The target is a putative bacterial pterin-4-alpha-carbinolamine dehydratase.

Target sequence: MQTEKYDQAQIQALLVELNQAHSGWHLEEGKITKQFVFADFVTAFGFMSMVALYAEKMDHHPEWFNVYSKVKVQLTTHDVSGISEKDVRLAKHMDACAASLTEA

Starting antibody Fv, with heavy and light chains each numbered sequentially: VH: QVQLVQSGAEVKKPGASVKVSCKASGYTFTGFFMHWVRQAPGQGLEWMGRITTRYGNTKYAPRLQDRVTMTRDTSTSTVYMELSSLRSEDTAVYYCARLSTQYPSYWGQGTTVTVSS VL: DVVMTQSPLSLPVTLGQPASISCKSSQSKNPFDIFVSYNWFQQRPGQSPRRLIYEKILRDSGVPDRFSGSGSGTDFTLKISRVEAEDVGVYYCMQDYFDSITFGQGTRLEIK

Co-folded model of the target and the binder:
């Protein structure tokens, strides 16, 4: 399937959709961005490890930075120089991973 | 229905200590930090510090670090803030707060501490 | 030490009219600026504070859409599109830098 670049109106609609279940996604320098804050370093590392499995499976990887309990994520699709459905799909999986690590 | 319920009002003399409790319910206690914020009468909000609830690691505001101690009890889902060597300037409402970025914020009801000679 | 400067400190507004509060952080530039979070809090009379806006632009759960945030770098603004009676209170900007928190002085919003 061919990867398509979203236009600005589509990106705004997708951010609204993403933020309905798990808030925090926004545009920063043309990339879909969220800062995740966890209870400790082990949980932040566990989150990144779980996401790494998804990223490898879908062959789509985040730009991210971790210090201690924080993981700042930026999603973009280099092949289209913008945002695609791959970024949205990965964002949803990241939210699901984070939710599973913060539930009892 | 996240709730943060704090202990009752305290009246103290200068030089004493006070220990305020904050009992959390409605969420996984060890999944979030707890912050303490105080507000002197007619004044703004002043951050005092935070404690990580899983391991009890603390970070305190530099102005208070010599006098404040925060602890927690995971078996009761309770955080404590103790302020020693009390001064009249410590008269304030003391709040516990869950202030995680991607999750909604919640504040306790506040605990009034009055320091008078 | 970081200082959060709000303007104005007192904001009388006519019901139904817009309101705007600005905030500036004195935070030094450093490689970890990407982790700095900027937020807005509301404290109604006699109540505990509540978060309105986080990450400069995102509304917290249950916050009416008449509240919005904007800004770039260390400068950011809270806007209320149409002030309602329930909006009376004190508004605080806040910076979170690796769990070290600094609040602004507060802006008292009152109905004329």
């Amino acid at each position: 399937m061919q990867t398509e670049k979203y236009d600005q109106a589509q990106i705004q609609a997708l951010l609204v959709e993403l933020n309905q279940a798990h808030s925090g996604w926004h545009l920063e320098e043309g990339k879909i961005t969220k800062q995740f804050v966890f209870a400790d370093f082990v949980t932040a590392f566990g989150f990144m490890s779980m996401v790494a499995l998804y990223a490898e499976k879908m062959d789509h990887h985040p730009e991210w930075f971790n210090v201690y309990s924080k993981v700042k994520v930026q999603l973009t699709t280099h092949d289209v120089s913008g945002i695609s459905e791959k970024d949205v799909r990965l964002a949803k999986h990241m939210d699901a991973c984070a939710a599973s690590l913060t539930e009892a | 229905q996240v709730q943060l319920v704090q202990s009752g009002a305290e009246v103290k003399k200068p030089g004493a200590s006070v220990k305020v409790s904050c009992k959390a319910s409605g969420y996984t206690f060890t999944g979030f930090f707890m912050h303490w914020v105080r507000q002197a009468p007619g004044q703004g909000l002043e951050w005092m510090g935070r404690i990580t609830t899983r391991y009890g690691n603390t970070k305190y505001a530099p102005r208070l670090q010599d006098r404040v101690t925060m602890t927690r009890d995971t078996s009761t889902s309770t955080v404590y803030m103790e302020l020693s060597s009390l001064r009249s300037e410590d008269t304030a409402v003391y709040y516990c707060a869950r202030l995680s970025t991607q999750y909604p914020s919640y504040w306790g009801q506040g605990t009034t501490v009055t320091v008078s000679s | 030490d970081v200082v959060m400067t709000q303007s104005p400190l007192s904001l009388p507004v006519t019901l139904g009219q817009p309101a705007s509060i600005s905030c500036k952080s004195s935070q030094s530039k450093n490689p970890f600026d990407i982790f700095v979070s900027y937020n807005w809090f509301q404290q109604r009379p006699g109540q505990s504070p509540r978060r309105l806006i986080y990450e400069k632009i995102l509304r917290d759960s249950g916050v009416p859409d008449r509240f919005s945030g904007s800004g770039s770098g260390t400068d950011f603004t809270l806007k209320i599109s149409r002030v309602e009676a329930e909006d009376v209170g004190v508004y605080y900007c806040m910076q979170d830098y690796f769990d070290s928190i600094t609040f602004g002085q507060g802006t008292r919003l009152e109905i004329k």

All structures and binding outcomes here are computed, and none has been measured.

Problem: What happens with heavy R54→K, in CDR-H2?

Solution: Predicted affinity stays about the same. Arginine forms a salt bridge with target D40 and a hydrogen bond to target T43. Lysine keeps only the salt bridge, while heavy Y55 gains a hydrogen bond to target D40. Either positive side chain seems to serve, and the parent sequence, the best design so far, stays as it is.

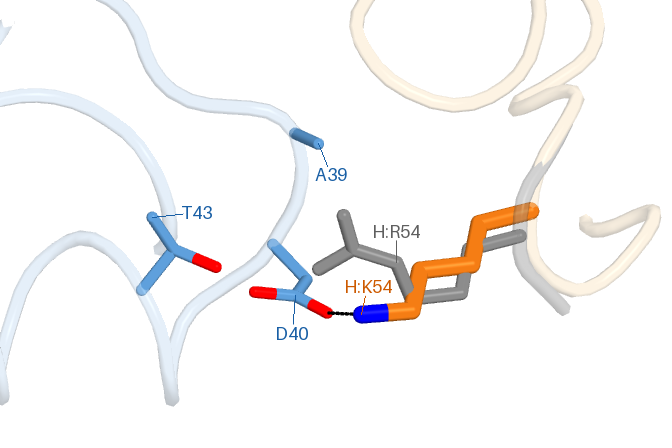
Heavy R54→K beside target D40 and T43, with the old side chain gray, the new one orange and target residues blue. In every panel, a dashed line is a polar contact in that particular model; some don't hold up in repeat predictions, and the text doesn't count them.

Problem: How does heavy G31→S, in CDR-H1, fare?

Solution: It is expected to enhance affinity and joins the parent sequence. Glycine only grazes target A39, whereas serine rests against target T102 and hydrogen-bonds to its backbone. T102 ends a helix, where backbone groups often lack partners, so a small hydroxyl plausibly suits the spot.

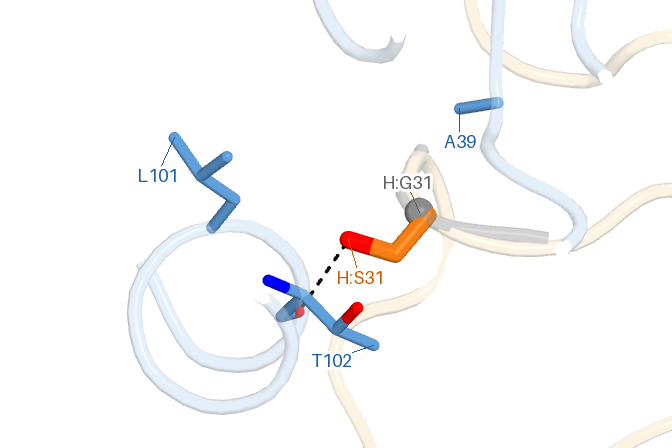
Heavy G31→S with target A39, L101 and T102.

Problem: What does heavy Q102→N do in CDR-H3?

Solution: Affinity is expected to rise, so asparagine is carried forward. Glutamine touches target K34 and F36 and hydrogen-bonds with target S23 and the V37 backbone. The shorter amide keeps K34 and bonds to the target Q35 backbone instead. Heavy Y103 gains a bond to target E103 and light F35 one to target Q35, while light Y54 loses its bond to target S23. The shorter reach may seat the surrounding loops better.

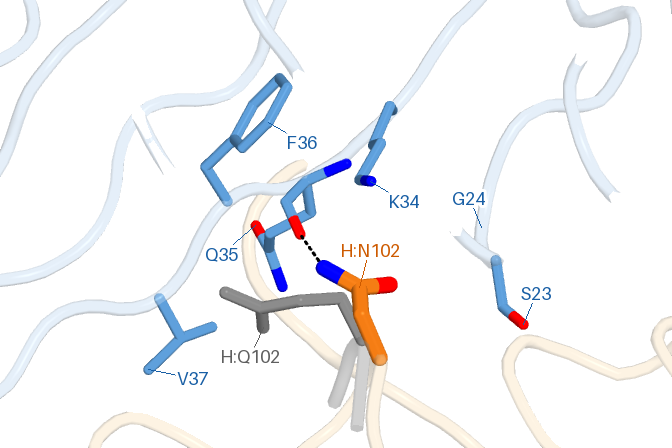
Heavy Q102→N with target S23, K34, Q35, F36 and V37.

Problem: What follows from light F32→Y, in CDR-L1?

Solution: Little change in affinity is predicted, and phenylalanine stays. Tyrosine loosens the ring's contact with hydrophobic target V67, while the light F35 backbone gains a hydrogen bond to target K70. The two effects may cancel.

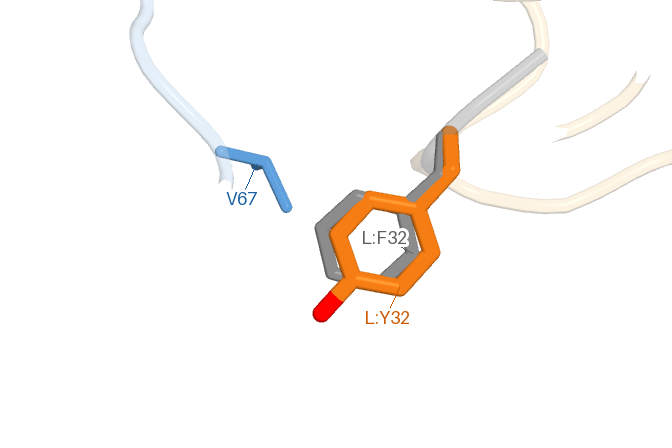
Light F32→Y beside target V67.

Problem: How does heavy Y103→Q + light V36→T compare with the parent sequence?

Solution: This design is expected to reduce affinity and is dropped. In CDR-H3, tyrosine lies against target T102 and E103 and hydrogen-bonds to the latter; glutamine makes no lasting contact. Heavy S31 and F32 also stop packing against target T102. Light position 36, in CDR-L1, has no stable contact either way, so the lost ring is the likelier cause, though the pair cannot prove it.

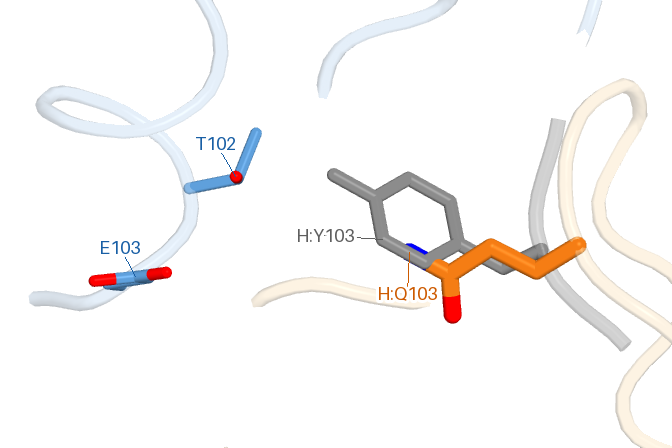
Heavy Y103→Q with target T102 and E103.

Problem: What about heavy F33→N + heavy R50→L, in CDR-H1 and CDR-H2?

Solution: Lower affinity is expected, and neither mutation is kept. Phenylalanine covers target A39, which asparagine hardly reaches, and leucine loses arginine's faint contact with target Y68. Less nonpolar burial could explain the result, but the two effects cannot be separated.

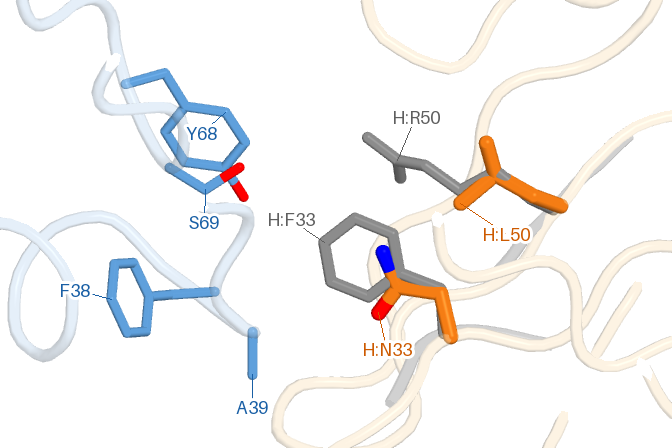
Heavy F33→N + heavy R50→L near target A39 and Y68.

Problem: What is the effect of heavy S31→Q?

Solution: Glutamine is expected to reduce affinity, so serine remains. The longer side chain still touches target T102 but misses its backbone hydrogen bond. Heavy F32 and Y103 lose their packing there, and heavy T28 loses its bond to target A104, which suggests crowding.

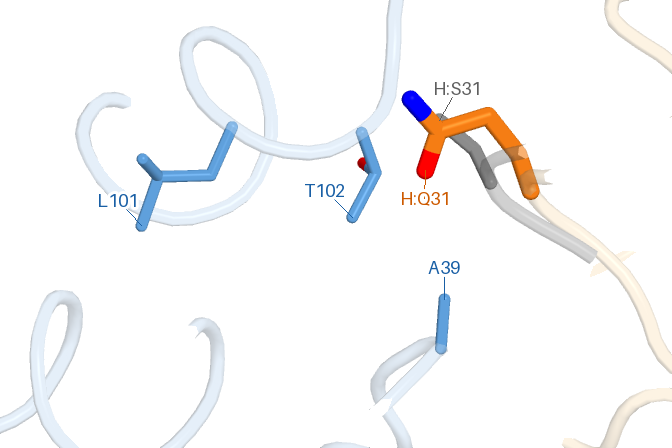
Heavy S31→Q with target A39, L101 and T102.

Problem: How does light I34→Y play out in CDR-L1?

Solution: Modelled affinity holds roughly level, and isoleucine stays. Both residues contact target F65 and hydrogen-bond through their backbone to target K72. Tyrosine adds packing against K72, perhaps offset by losing light F32's contact with target V67 and light F35's bond to target Q35.

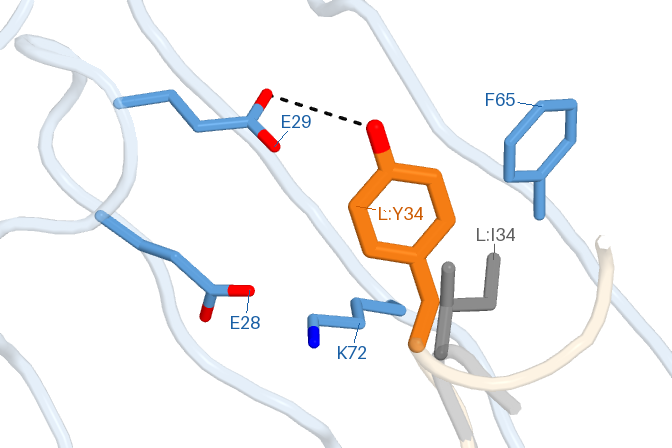
Light I34→Y with target F65 and K72.

Problem: What does heavy T28→N do in CDR-H1?

Solution: It is expected to leave affinity much as it is, so the parent sequence keeps threonine. Both small polar side chains make a hydrogen bond to the backbone of target A104.

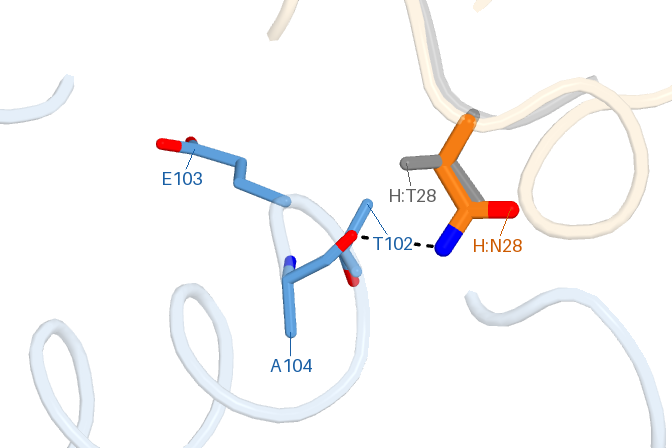
Heavy T28→N with target T102, E103 and A104.

Problem: What comes of heavy T52→A, in CDR-H2?

Solution: Enhanced affinity is predicted, and alanine enters the parent sequence. Threonine only brushes target Y68, and alanine only brushes target A39 and Y68, so direct contacts explain little. Heavy N57 gains a hydrogen bond to target Y68, possibly because the smaller residue leaves room.

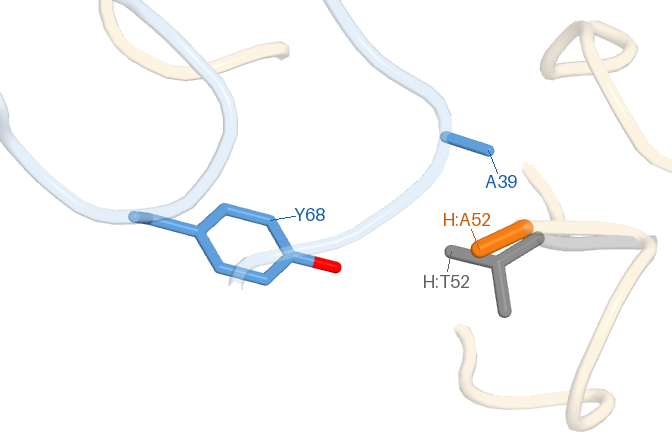
Heavy T52→A with target A39 and Y68.

Problem: How does heavy S31→L fare?

Solution: Affinity is expected to fall, and leucine is set aside. It touches target T102 but has no hydroxyl to bond with the backbone. Heavy F32 and Y103 lose their packing against that residue, and Y103 loses its bond to target E103. Bulk again seems to disturb the neighbours.

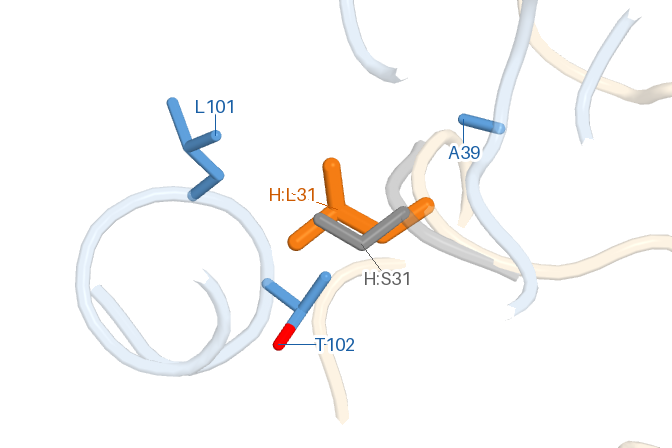
Heavy S31→L with target A39, L101 and T102.

Problem: What happens with heavy S31→D?

Solution: This mutation is expected to reduce affinity sharply and is discarded. Aspartate merely skims target A39, T102 and E103, losing serine's hydrogen bond and the same neighbouring contacts as leucine. New packing by heavy R54 and light I34 does not compensate. A carboxylate cannot donate a hydrogen bond, and target E103 probably repels it.

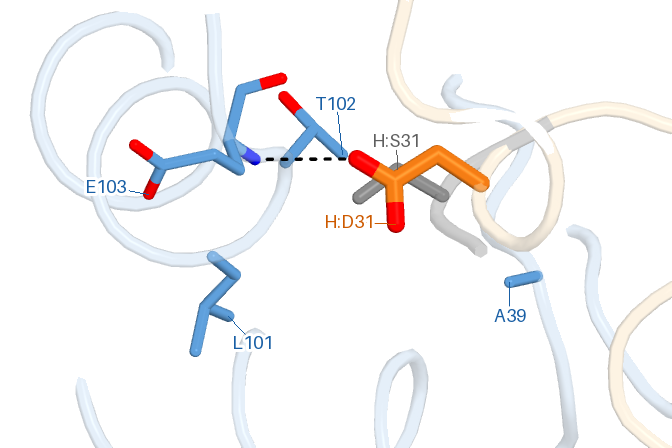
Heavy S31→D with target A39, T102 and E103.

Problem: What does light I57→V do in CDR-L2?

Solution: Predicted affinity is essentially unchanged, and isoleucine is retained. Both residues lean on target H26, so the extra carbon appears dispensable. Heavy T28 gains packing against target A104, with no evident net benefit.

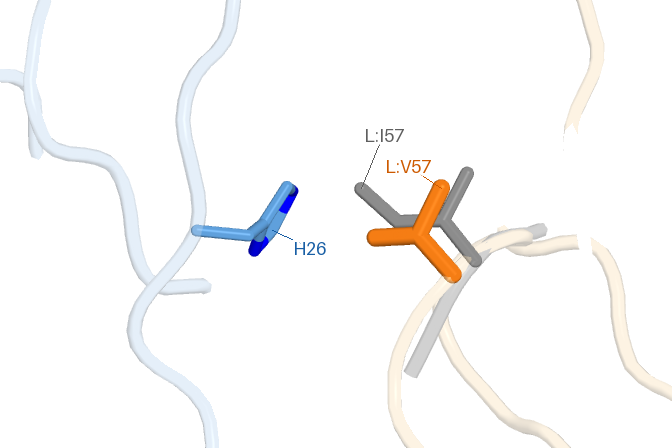
Light I57→V beside target H26.

Problem: How does heavy S31→G compare with the current parent sequence?

Solution: Returning to glycine is expected to reduce affinity, so serine stays. The hydrogen bond and packing at target T102 give way to glancing contacts with target A39 and T102. No other contacts change, which supports a direct contribution from the serine side chain.

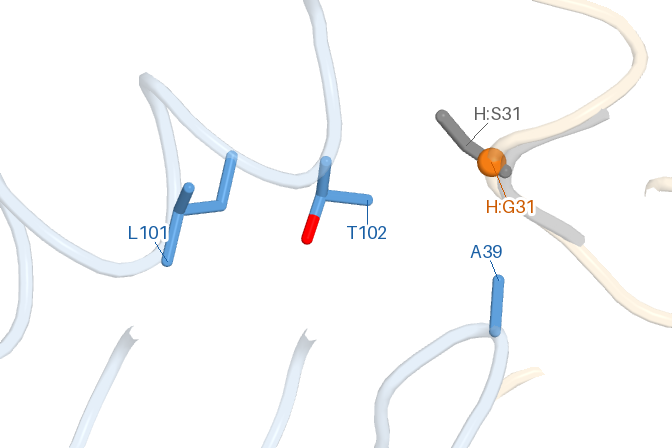
Heavy S31→G with target A39, L101 and T102.

Problem: What about light Y97→G + light F98→I, in CDR-L3?

Solution: Together they are expected to enhance affinity, and both are adopted. Tyrosine has no stable target contact, whereas the glycine backbone hydrogen-bonds to target K70. Isoleucine takes over phenylalanine's contact with target V67. The light F35 backbone also gains a bond to target K70, while heavy N57 loses its bond to target Y68. Glycine's flexibility may help the loop meet the lysine, but neither mutation can be credited alone.

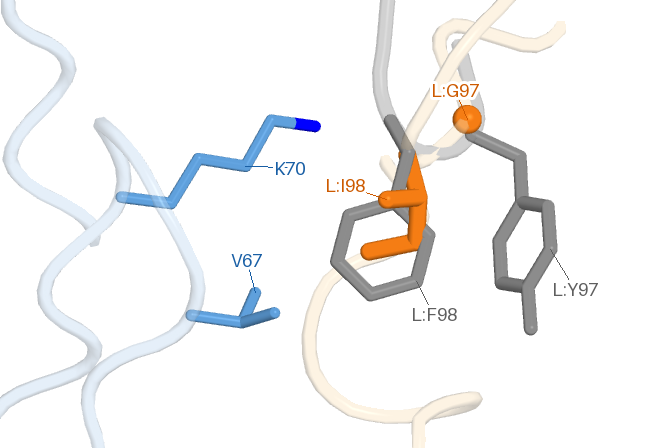
Light Y97→G + light F98→I with target V67 and K70.

Problem: What is the effect of light F35→D, in CDR-L1?

Solution: A large drop in affinity is expected, and phenylalanine stays. Its ring nestles among target F65, N66, V67, K70 and K72, while its backbone bonds to target Q35 and K70. Aspartate keeps only marginal contacts, the binder shifts, and light F32 loses its packing against target V67. Despite the two lysines, this patch seems to call for nonpolar surface over negative charge.

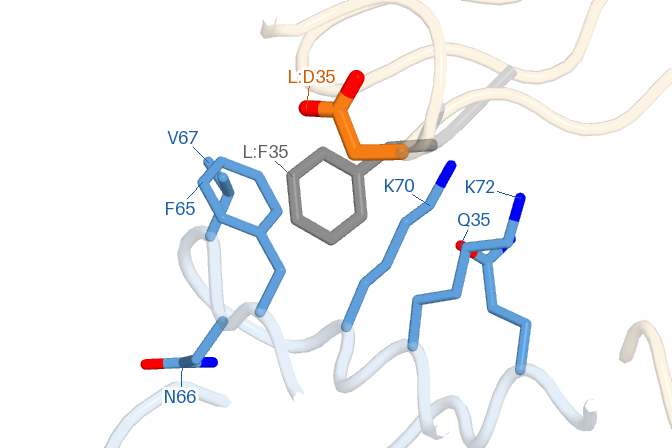
Light F35→D with target Q35, F65, N66, V67, K70 and K72.

Problem: What follows from light Y54→S, in the framework?

Solution: Computed affinity hardly moves, and the parent sequence keeps tyrosine. Serine gives up both the packing against target G24 and the hydrogen bond to its backbone. Heavy N102 gains a bond to the target V37 backbone, which may compensate.

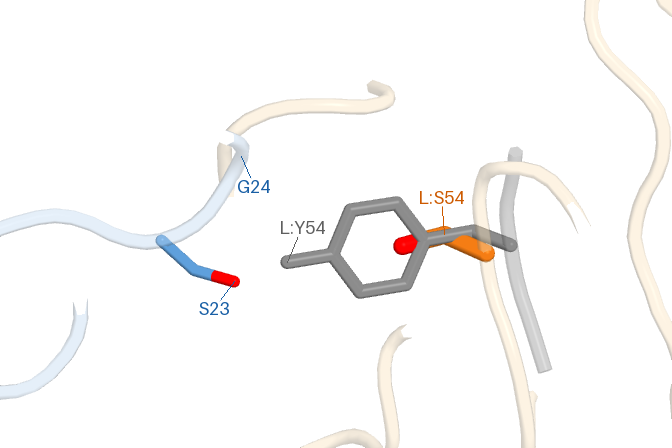
Light Y54→S with target S23 and G24.

Problem: How does heavy Y103→F fare in CDR-H3?

Solution: It is expected to reduce affinity and is not kept. Removing the hydroxyl removes the hydrogen bond to target E103, and the ring now scarcely meets target T102. That bond probably helps hold the ring in place.

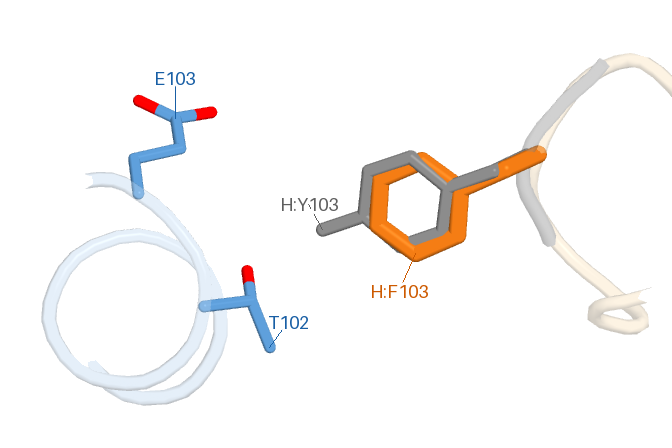
Heavy Y103→F with target T102 and E103.

The best design overall carries heavy G31→S + heavy T52→A + heavy Q102→N + light Y97→G + light F98→I. It is expected to bind far more strongly than the start, and its interface is predicted with confidence.

Final sequence: VH: QVQLVQSGAEVKKPGASVKVSCKASGYTFTSFFMHWVRQAPGQGLEWMGRIATRYGNTKYAPRLQDRVTMTRDTSTSTVYMELSSLRSEDTAVYYCARLSTNYPSYWGQGTTVTVSS VL: DVVMTQSPLSLPVTLGQPASISCKSSQSKNPFDIFVSYNWFQQRPGQSPRRLIYEKILRDSGVPDRFSGSGSGTDFTLKISRVEAEDVGVYYCMQDGIDSITFGQGTRLEIK

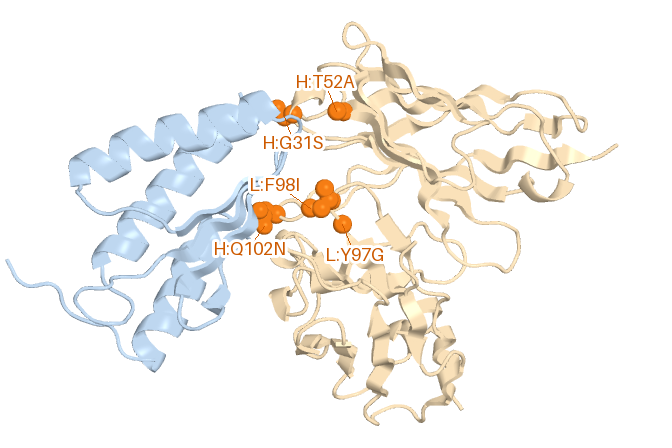
The final complex, with the target pale blue, the binder pale orange and side chains that differ from the start as orange spheres.

On the light chain, the predictions favor an aromatic ring at position 35 against target F65, V67 and their neighbours. Target K70 is met by a salt bridge from light D96 and backbone hydrogen bonds from light F35 and G97, with the G97 and I98 pair preferred over two aromatics. Light positions 32, 34, 54 and 57 tolerate the mutations tried.

On the heavy chain, they favor serine at 31 and tyrosine at 103, each offering a hydroxyl to the target's T102 and E103 region. Asparagine at heavy 102 suits the target's Q35 strand, small alanine suits heavy 52, and either arginine or lysine at heavy 54 pairs with target D40.

Above all, the predictions argue against aspartate at heavy 31 or light 35. They also disfavor enlarging or removing the side chain at heavy 31, losing the hydroxyl at heavy 103, and making heavy F33→N + heavy R50→L together.